Editing an antibody against a Clostridium transcriptional regulator

The target is a Clostridium transcriptional regulator with an XRE-family helix-turn-helix domain, and the sequence used may cover just one domain. The binding site is mostly helical, with some loop residues, and mixes hydrophobic, polar and charged side chains.

Target sequence: MRSNLVFARGEKSQQDVARDIGISQKTLSALERGYRNPSIDLMKKIQSYYQVSMITLFEDIFAF

Starting antibody Fv: VH: EVQLVQSGAEVKKPGESLKISCKGSGYTFTSYSIGWVRQMPGKGLEWMGDIVPRNSRTYYSEKFKVQVTISADKSISTAYLQWSSLKASDTAMYYCARVNYWLNEGFDYWGQGTLVTVSS VL: DIVMTQTPLSLSVTPGQPASISCRSSQSLPIIFSLIFLHWYLQKPGQSPQLLIYELSNRFEGVPDRFSGSGSGTDFTLKISRVEAEDVGVYYCMQSLRRPPTFGQGTKVEIK

The predicted pose of the binder on its target:
Amino acid sequence: MRSNLVFARGEKSQQDVARDIGISQKTLSALERGYRNPSIDLMKKIQSYYQVSMITLFEDIFAF
Amino acid sequence: EVQLVQSGAEVKKPGESLKISCKGSGYTFTSYSIGWVRQMPGKGLEWMGDIVPRNSRTYYSEKFKVQVTISADKSISTAYLQWSSLKASDTAMYYCARVNYWLNEGFDYWGQGTLVTVSS
Amino acid sequence: DIVMTQTPLSLSVTPGQPASISCRSSQSLPIIFSLIFLHWYLQKPGQSPQLLIYELSNRFEGVPDRFSGSGSGTDFTLKISRVEAEDVGVYYCMQSLRRPPTFGQGTKVEIK
């Protein structure tokens, strides 16, 4: 579970956010649960949508 | 054309309050964060904090978080930096800059700066 | 905080000659999925800073190709292949990997 990604969505539905970003709701759910990793372009789109750094949203990918 | 236009220079005395502004135009204001950067006379650049105008979420440098308040009014595409009680050490140039998350938080456009002078 | 250290702090260059500016970070800025959180700015005399290079090596719009950035780990370099009069000013590196974003102390480039 990517808790910072879920927190950034807040009270918005996965369906609404997925539509705004241009991905399926199933894809957004998989990203939030940590079952899939996004492409670089998708990470940039998501961080631009939320105005939150990808470092924060995807802590597990950027752990080092 | 993306522009950030800041309020004019200020001459103040210690203890006075101040609110300076940064108006964005030529882009969707709520799609980008606005950062504030201080440049003391003859010195380099210091990040003070930023704001997400859509929801007013703010982040502050530890150095500045008790000294200033960052806010925005998205209905007029304007961000603000304010002091409740100025000190002589607040004398500096203050820039606003647009934070571009597509560029991994490069500050892609800057305001012209607001010179704040605080003297007895 | 990640400290960014620039060398030299001042540089005088004959017009048409190359210039090189070093920026060192106190912590590694790793390359993850070809992502790099290092940027360069130019502040010309009497002007606001302007974005020059983003993500290590990408020139921002309108930036001439005589500017290039490179580096990895803790060591980063901005190069100007042929310095022109309009390139005078103070150059800053900045990291955006960890909050707070931090700038180097600046490198003043002058024409001699």

Structures and binding effects alike are computed, not measured. Residues are numbered sequentially along each chain, not by an antibody scheme.

At the start, the heavy chain meets the target between K44 and S53. The light chain covers target I40, M54, I55, I61, F62 and F64, and forms a salt bridge to target K44. Each mutant is made from the best design so far.

1. The first mutant combines heavy-chain W102Y and E105Q in CDR-H3. The tryptophan rests against target K44 and K45, with backbone hydrogen bonds to K44 and S48, while the glutamate hydrogen-bonds to target S53. The predicted interaction gains strength over the starting design, and both edits are kept. The tyrosine still covers both lysines and hydrogen-bonds to target D41, while the glutamine only grazes S53. The bond to D41 is a plausible cause, though neither edit is tested alone.

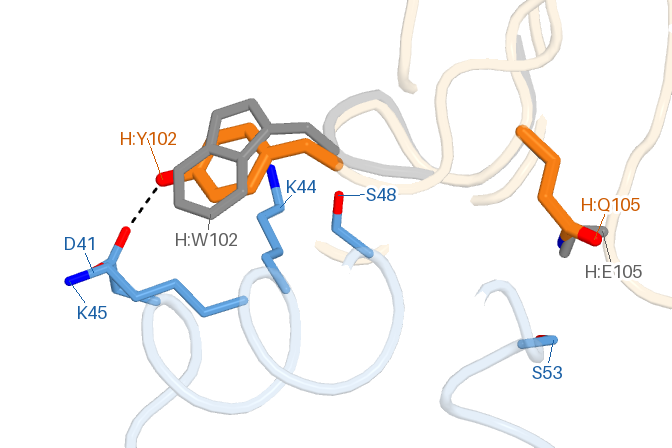
Heavy-chain W102Y and E105Q with target D41, K44, K45, S48 and S53, showing old side chains in gray, new ones in orange and the target's in blue. Throughout, dashed lines are the polar contacts of just the one model drawn; a bond that most other predictions lack is treated as absent in the text.

2. Light-chain S34Y enlarges a CDR-L1 serine that just brushes target I40. In terms of predicted binding, it is neither a gain nor a loss against the best design so far, and is dropped. The tyrosine hardly engages I40 either, so its ring probably adds little, although light-chain I32 now reaches target F64.

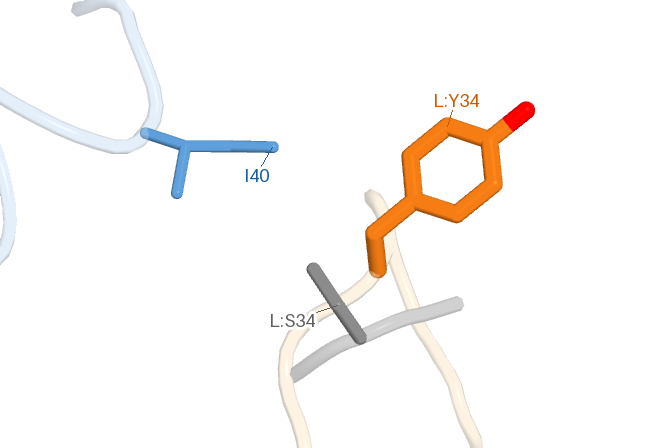
Light-chain S34Y beside target I40.

3. Heavy-chain T30V alters a CDR-H1 residue at the fringe of target Q51, and heavy-chain R57K a CDR-H2 residue with no lasting contact. The computed verdict is neutral, so neither is kept. The replacements remain just as peripheral, and heavy-chain R54 loses a hydrogen bond to the target Y49 backbone at no apparent cost.

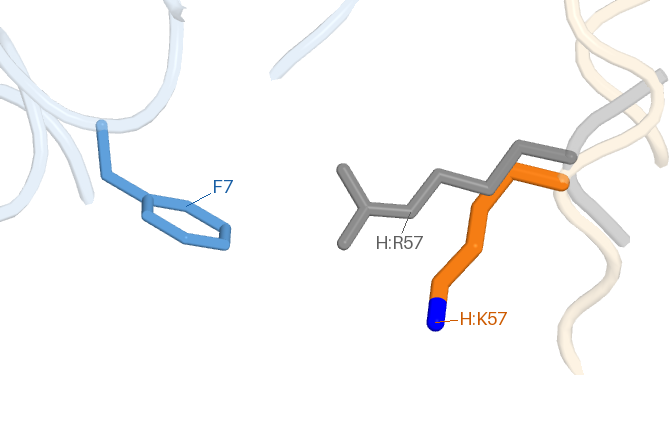
Heavy-chain R57K near target F7.

4. Heavy-chain R57S strips length and charge from that same unengaged arginine. The modeled complex suggests unchanged binding, and the edit is set aside. Serine finds no partner either, so this position seems to matter little. Elsewhere, heavy-chain R54 approaches the like-charged target K12, and light-chain L35 leaves target F62.

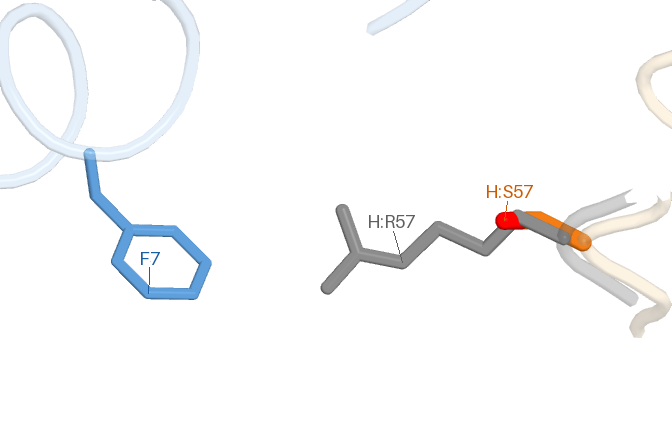
Heavy-chain R57S near target F7.

5. This mutant carries heavy-chain Y32H and R57I with light-chain L35Q. The CDR-H1 tyrosine makes a backbone hydrogen bond to target Q51, the arginine is free, and the CDR-L1 leucine nestles among target I40, M54 and F62. The predicted interaction loses much of its strength, and the mutant is discarded. No reliable binding arrangement emerges. A polar glutamine in a hydrophobic patch is a reasonable suspect, but the other edits may contribute.

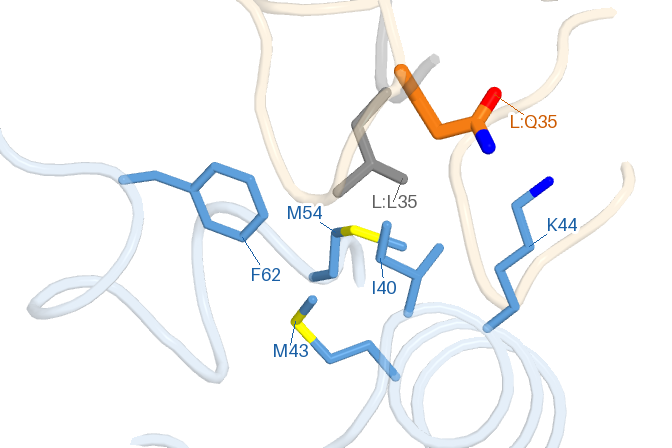
Light-chain L35Q laid onto the earlier pose, with target I40, M43, K44, M54 and F62.

6. Light-chain I31L reshapes a CDR-L1 side chain with no consistent hold on the target. For predicted binding this is no step forward or back, and isoleucine stays. Leucine also remains out of contact, which likely explains the tie. Nearby, light-chain I32 gains target F64 while light-chain L35 loses target F62.

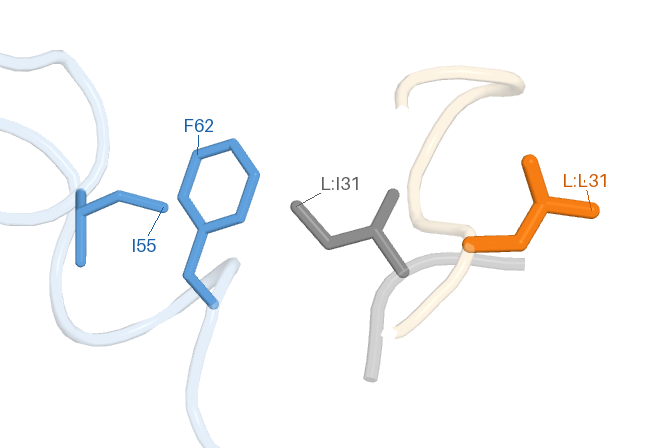
Light-chain I31L with target I55 and F62.

7. Heavy-chain S33N, V52L and R54W change CDR-H1 and CDR-H2 together. The serine hydrogen-bonds to target Q51, the valine leans on it, and the arginine bonds to the target Y49 backbone. The computed verdict is a large loss, and none is kept. The antibody binds in a different pose, with tryptophan against target N4, F7, A8 and V52, leucine skimming target T56 and asparagine unpaired. Larger side chains may no longer fit around Q51, or the tryptophan may favor another surface.

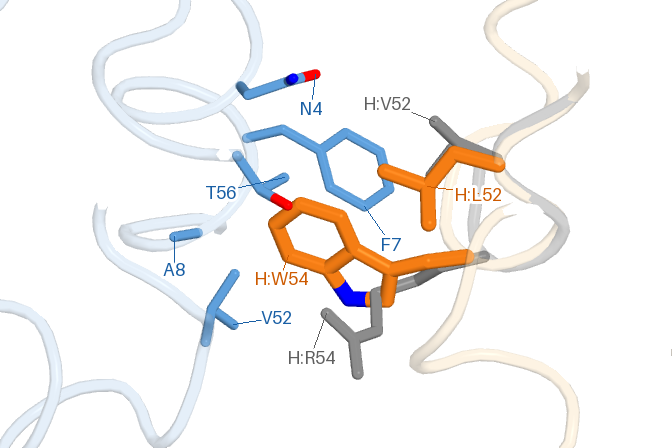
Heavy-chain R54W and V52L with target N4, F7, A8, V52 and T56, the old binder laid onto the new pose.

8. Heavy-chain Y102D and Q105E accompany light-chain S34G. The tyrosine bonds to target D41 and lies along K44 and K45, while the glutamine and serine only graze target S53 and I40, respectively. Modeling suggests far looser binding than in the best design so far, which stands. The pose is too uncertain to read contacts from. Aspartate removes the ring and may repel D41, though the restored glutamate and flexible glycine could also matter.

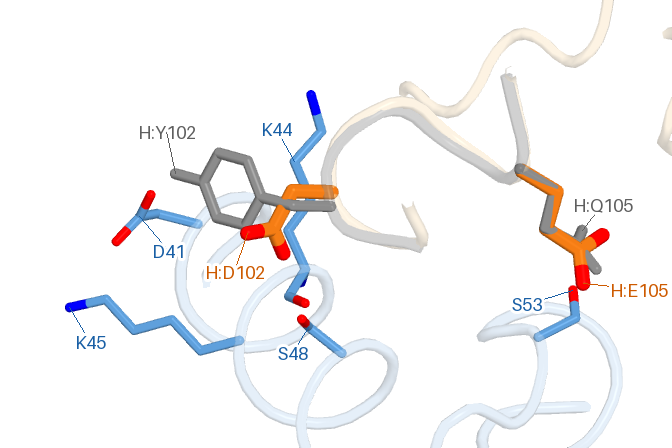
Heavy-chain Y102D and Q105E laid onto the earlier pose, with target D41, K44, K45, S48 and S53.

9. Heavy-chain Y102D returns with heavy-chain P53Y, which replaces a CDR-H2 proline in marginal contact with target Q51. The predicted interaction weakens greatly, and both edits are rejected. The new tyrosine makes a backbone hydrogen bond to Q51, and neighboring contacts rearrange. The aspartate bonds to target S48 but gives up D41, K44 and K45. Two large losses sharing Y102D cast suspicion on it without isolating it.

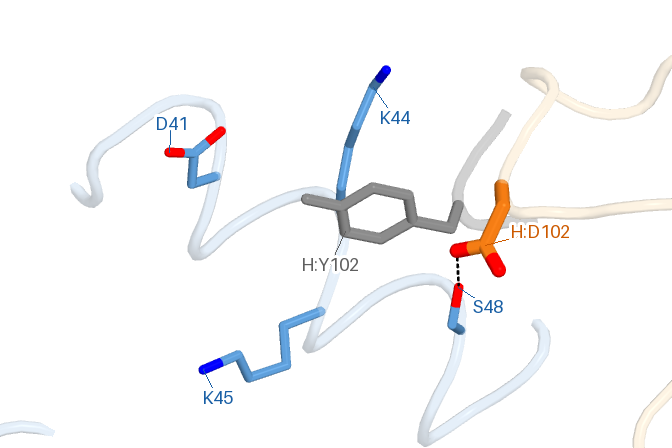
Heavy-chain Y102D with target D41, K44, K45 and S48.

10. Heavy-chain S33L and Y101F join light-chain L97I. The serine bonds to target Q51, and the CDR-L3 leucine touches target I55. The CDR-H3 tyrosine lies across target Q47, S48, Q51, V52 and S53 and bonds to the Q51 backbone. In predicted binding this is a large step backward, so nothing carries forward. All three replacements make nonpolar contacts, but both hydrogen bonds to Q51 vanish, and heavy-chain Y32 and V52 also let go of it. Removing the two hydroxyls probably leaves Q51 short of polar partners.

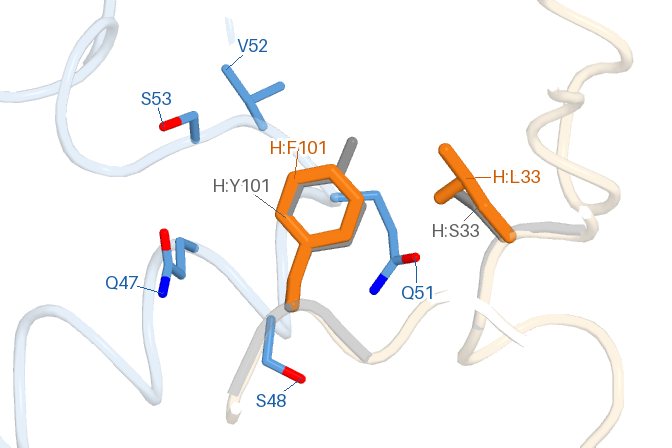
Heavy-chain Y101F and S33L with target Q47, S48, Q51, V52 and S53.

11. Heavy-chain V52T puts a hydroxyl where valine rests on target Q51. The computed verdict is neutral, and valine remains. Threonine sits against Q51 too, presumably because its shape is so similar, and forms no new hydrogen bond. Light-chain L35 again slips off target F62.

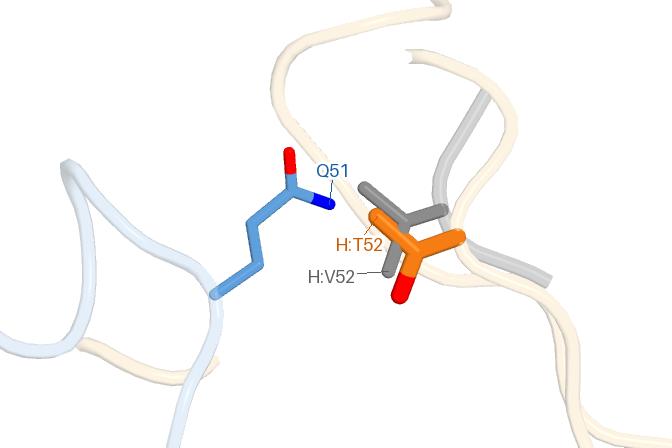
Heavy-chain V52T beside target Q51.

12. Heavy-chain P53T replaces the proline at the edge of target Q51. The modeled complex suggests no change in binding, so the best design so far is retained. Threonine bonds to Q51 through backbone and side chain, but heavy-chain Y32 loses its bond there and heavy-chain Y102 trades contact with target K45 for a backbone bond to K44. These changes may cancel.

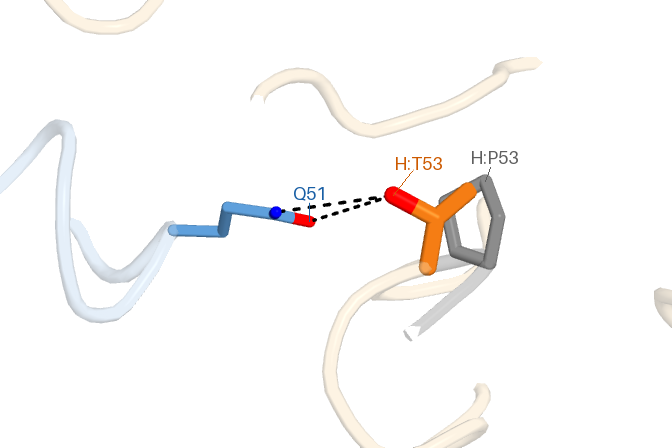
Heavy-chain P53T beside target Q51.

13. Light-chain F37W enlarges a CDR-L1 ring that sits on target M54 and I55. The predicted interaction gains strength over the best design so far, and the edit is adopted. Tryptophan holds both contacts and extends to target F62. This lone edit earns the credit, probably because the broader ring covers the hydrophobic patch more fully.

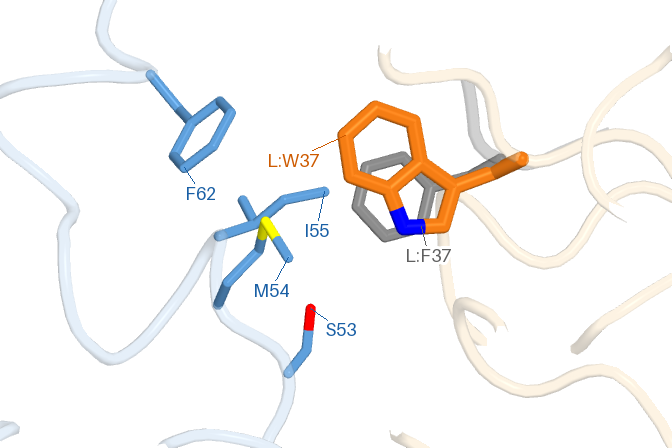
Light-chain F37W with target S53, M54, I55 and F62.

14. Heavy-chain R54L is paired with light-chain L35F. The arginine now bonds to target Q51 and the Y49 backbone, close to the positive K12, and the leucine contacts target I40, M54 and F62. In terms of predicted binding the pair is a step backward, and is dropped. Phenylalanine adds target M43 and K44, but the new heavy-chain leucine makes no stable contact. Losing the arginine's bonds may outweigh any relief from repulsion, or the phenylalanine may crowd its site.

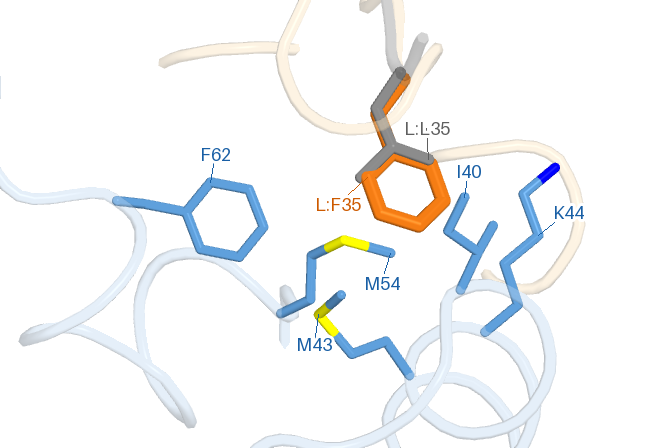
Light-chain L35F with target I40, M43, K44, M54 and F62.

15. Heavy-chain S33T and V52N come with light-chain I31E. The serine bonds to target Q51, the valine leans on it, and the isoleucine has no regular partner. The computed verdict is a gain, and all three are kept. Threonine bonds to Q51 through backbone and side chain, while asparagine both touches it and bonds to it. Heavy-chain T30 and S31 take over from Y32 in making backbone bonds there, and light-chain F33 gains target F62. The glutamate stays unpaired, so the richer network around Q51 is the likelier cause, though no edit is isolated.

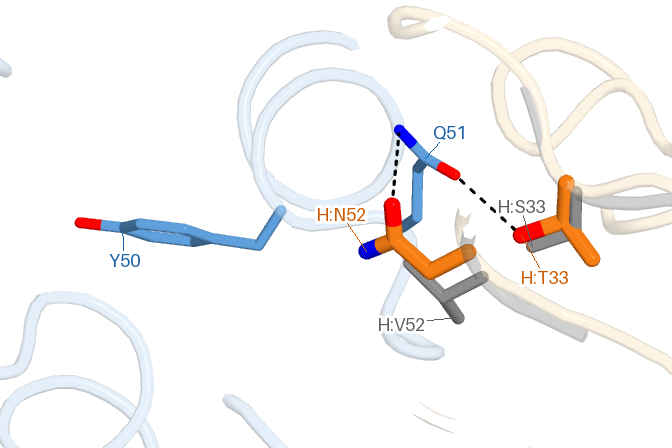
Heavy-chain V52N and S33T with target Y50 and Q51.

16. Heavy-chain R57S and Y102E replace an arginine that now grazes target F7 and the tyrosine that engages target D41, K44 and K45. The modeled complex suggests looser binding, and both are discarded. Serine is out of contact, while glutamate touches target S48 and makes a backbone bond to K44, losing the ring's contacts. Since R57S alone is neutral on an earlier design, Y102E is probably responsible, again placing an acid near D41.

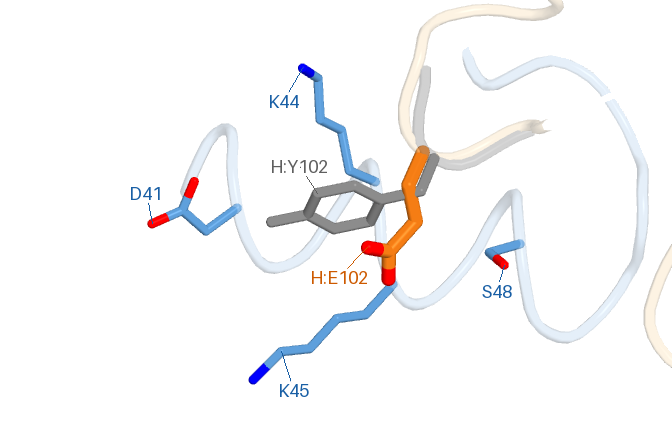
Heavy-chain Y102E with target D41, K44, K45 and S48.

17. Heavy-chain N52F and Y101V alter two hydrogen-bond partners of target Q51, the tyrosine also covering target Q47, S48, V52 and S53. The predicted interaction is far weaker than that of the best design so far, and neither edit is kept. No dependable pose is found. Valine is probably too small to replace the ring, and phenylalanine may obstruct Q51, but their effects cannot be separated.

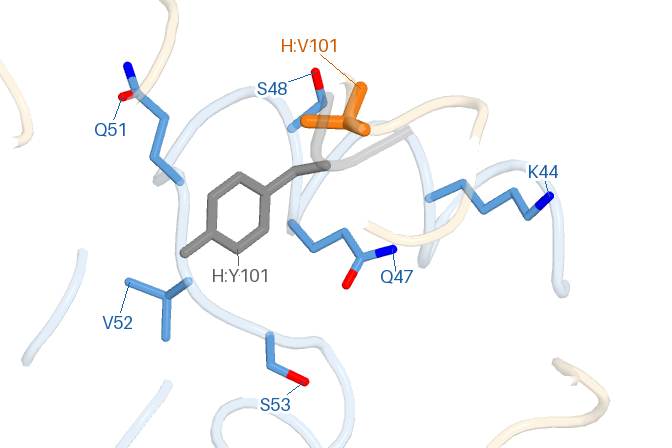
Heavy-chain Y101V laid onto the earlier pose, with target K44, Q47, S48, Q51, V52 and S53.

18. Light-chain E55R reverses the charge of the CDR-L2 glutamate salt-bridged to target K44. In predicted binding it is a large step backward, so glutamate stays. Arginine finds no lasting partner and the pose shifts. Heavy-chain Y102 loses target D41 and K45, and light-chain L35 loses target I40. Turning attraction to K44 into repulsion likely unsettles both chains.

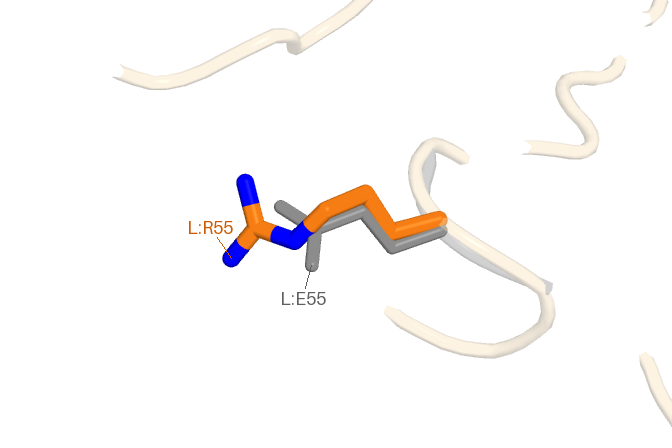
Light-chain E55R, the old binder laid onto the new pose, with no target residue close enough to draw.

The overall best is mutant 15, carrying heavy-chain S33T, V52N, W102Y and E105Q with light-chain I31E and F37W. It is predicted to bind far better than the starting design, and its interface is modeled with confidence.

Final design: VH: EVQLVQSGAEVKKPGESLKISCKGSGYTFTSYTIGWVRQMPGKGLEWMGDINPRNSRTYYSEKFKVQVTISADKSISTAYLQWSSLKASDTAMYYCARVNYYLNQGFDYWGQGTLVTVSS VL: DIVMTQTPLSLSVTPGQPASISCRSSQSLPEIFSLIWLHWYLQKPGQSPQLLIYELSNRFEGVPDRFSGSGSGTDFTLKISRVEAEDVGVYYCMQSLRRPPTFGQGTKVEIK

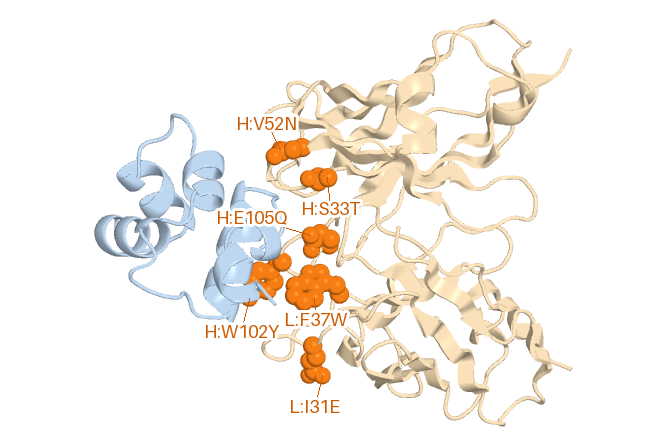
The whole final complex, with the target pale blue, the binder pale orange and side chains that differ from the start as orange spheres.

The predictions favor a binder that surrounds target Q51 with hydrogen-bond partners: compact polar side chains such as heavy-chain T33 and N52, supported by the CDR-H1 backbone. Beside them, they favor tyrosines at heavy-chain 101 and 102, whose rings lie on the target while their hydroxyls reach the Q51 backbone and D41. On the light chain, they favor hydrophobic F33, L35 and W37 over the target patch around I40, M54, I55 and F62, and an acidic residue at position 55 facing target K44.

They argue against a positive charge at light-chain 55. Less certainly, because the edits come in combinations, they also disfavor acids at heavy-chain 102, bulky hydrophobic residues at heavy-chain 33 or 52, replacing heavy-chain R54 or Y101, and a polar residue at light-chain 35. Peripheral positions such as heavy-chain 57 and light-chain 34 offer no predicted gain with the residues tried.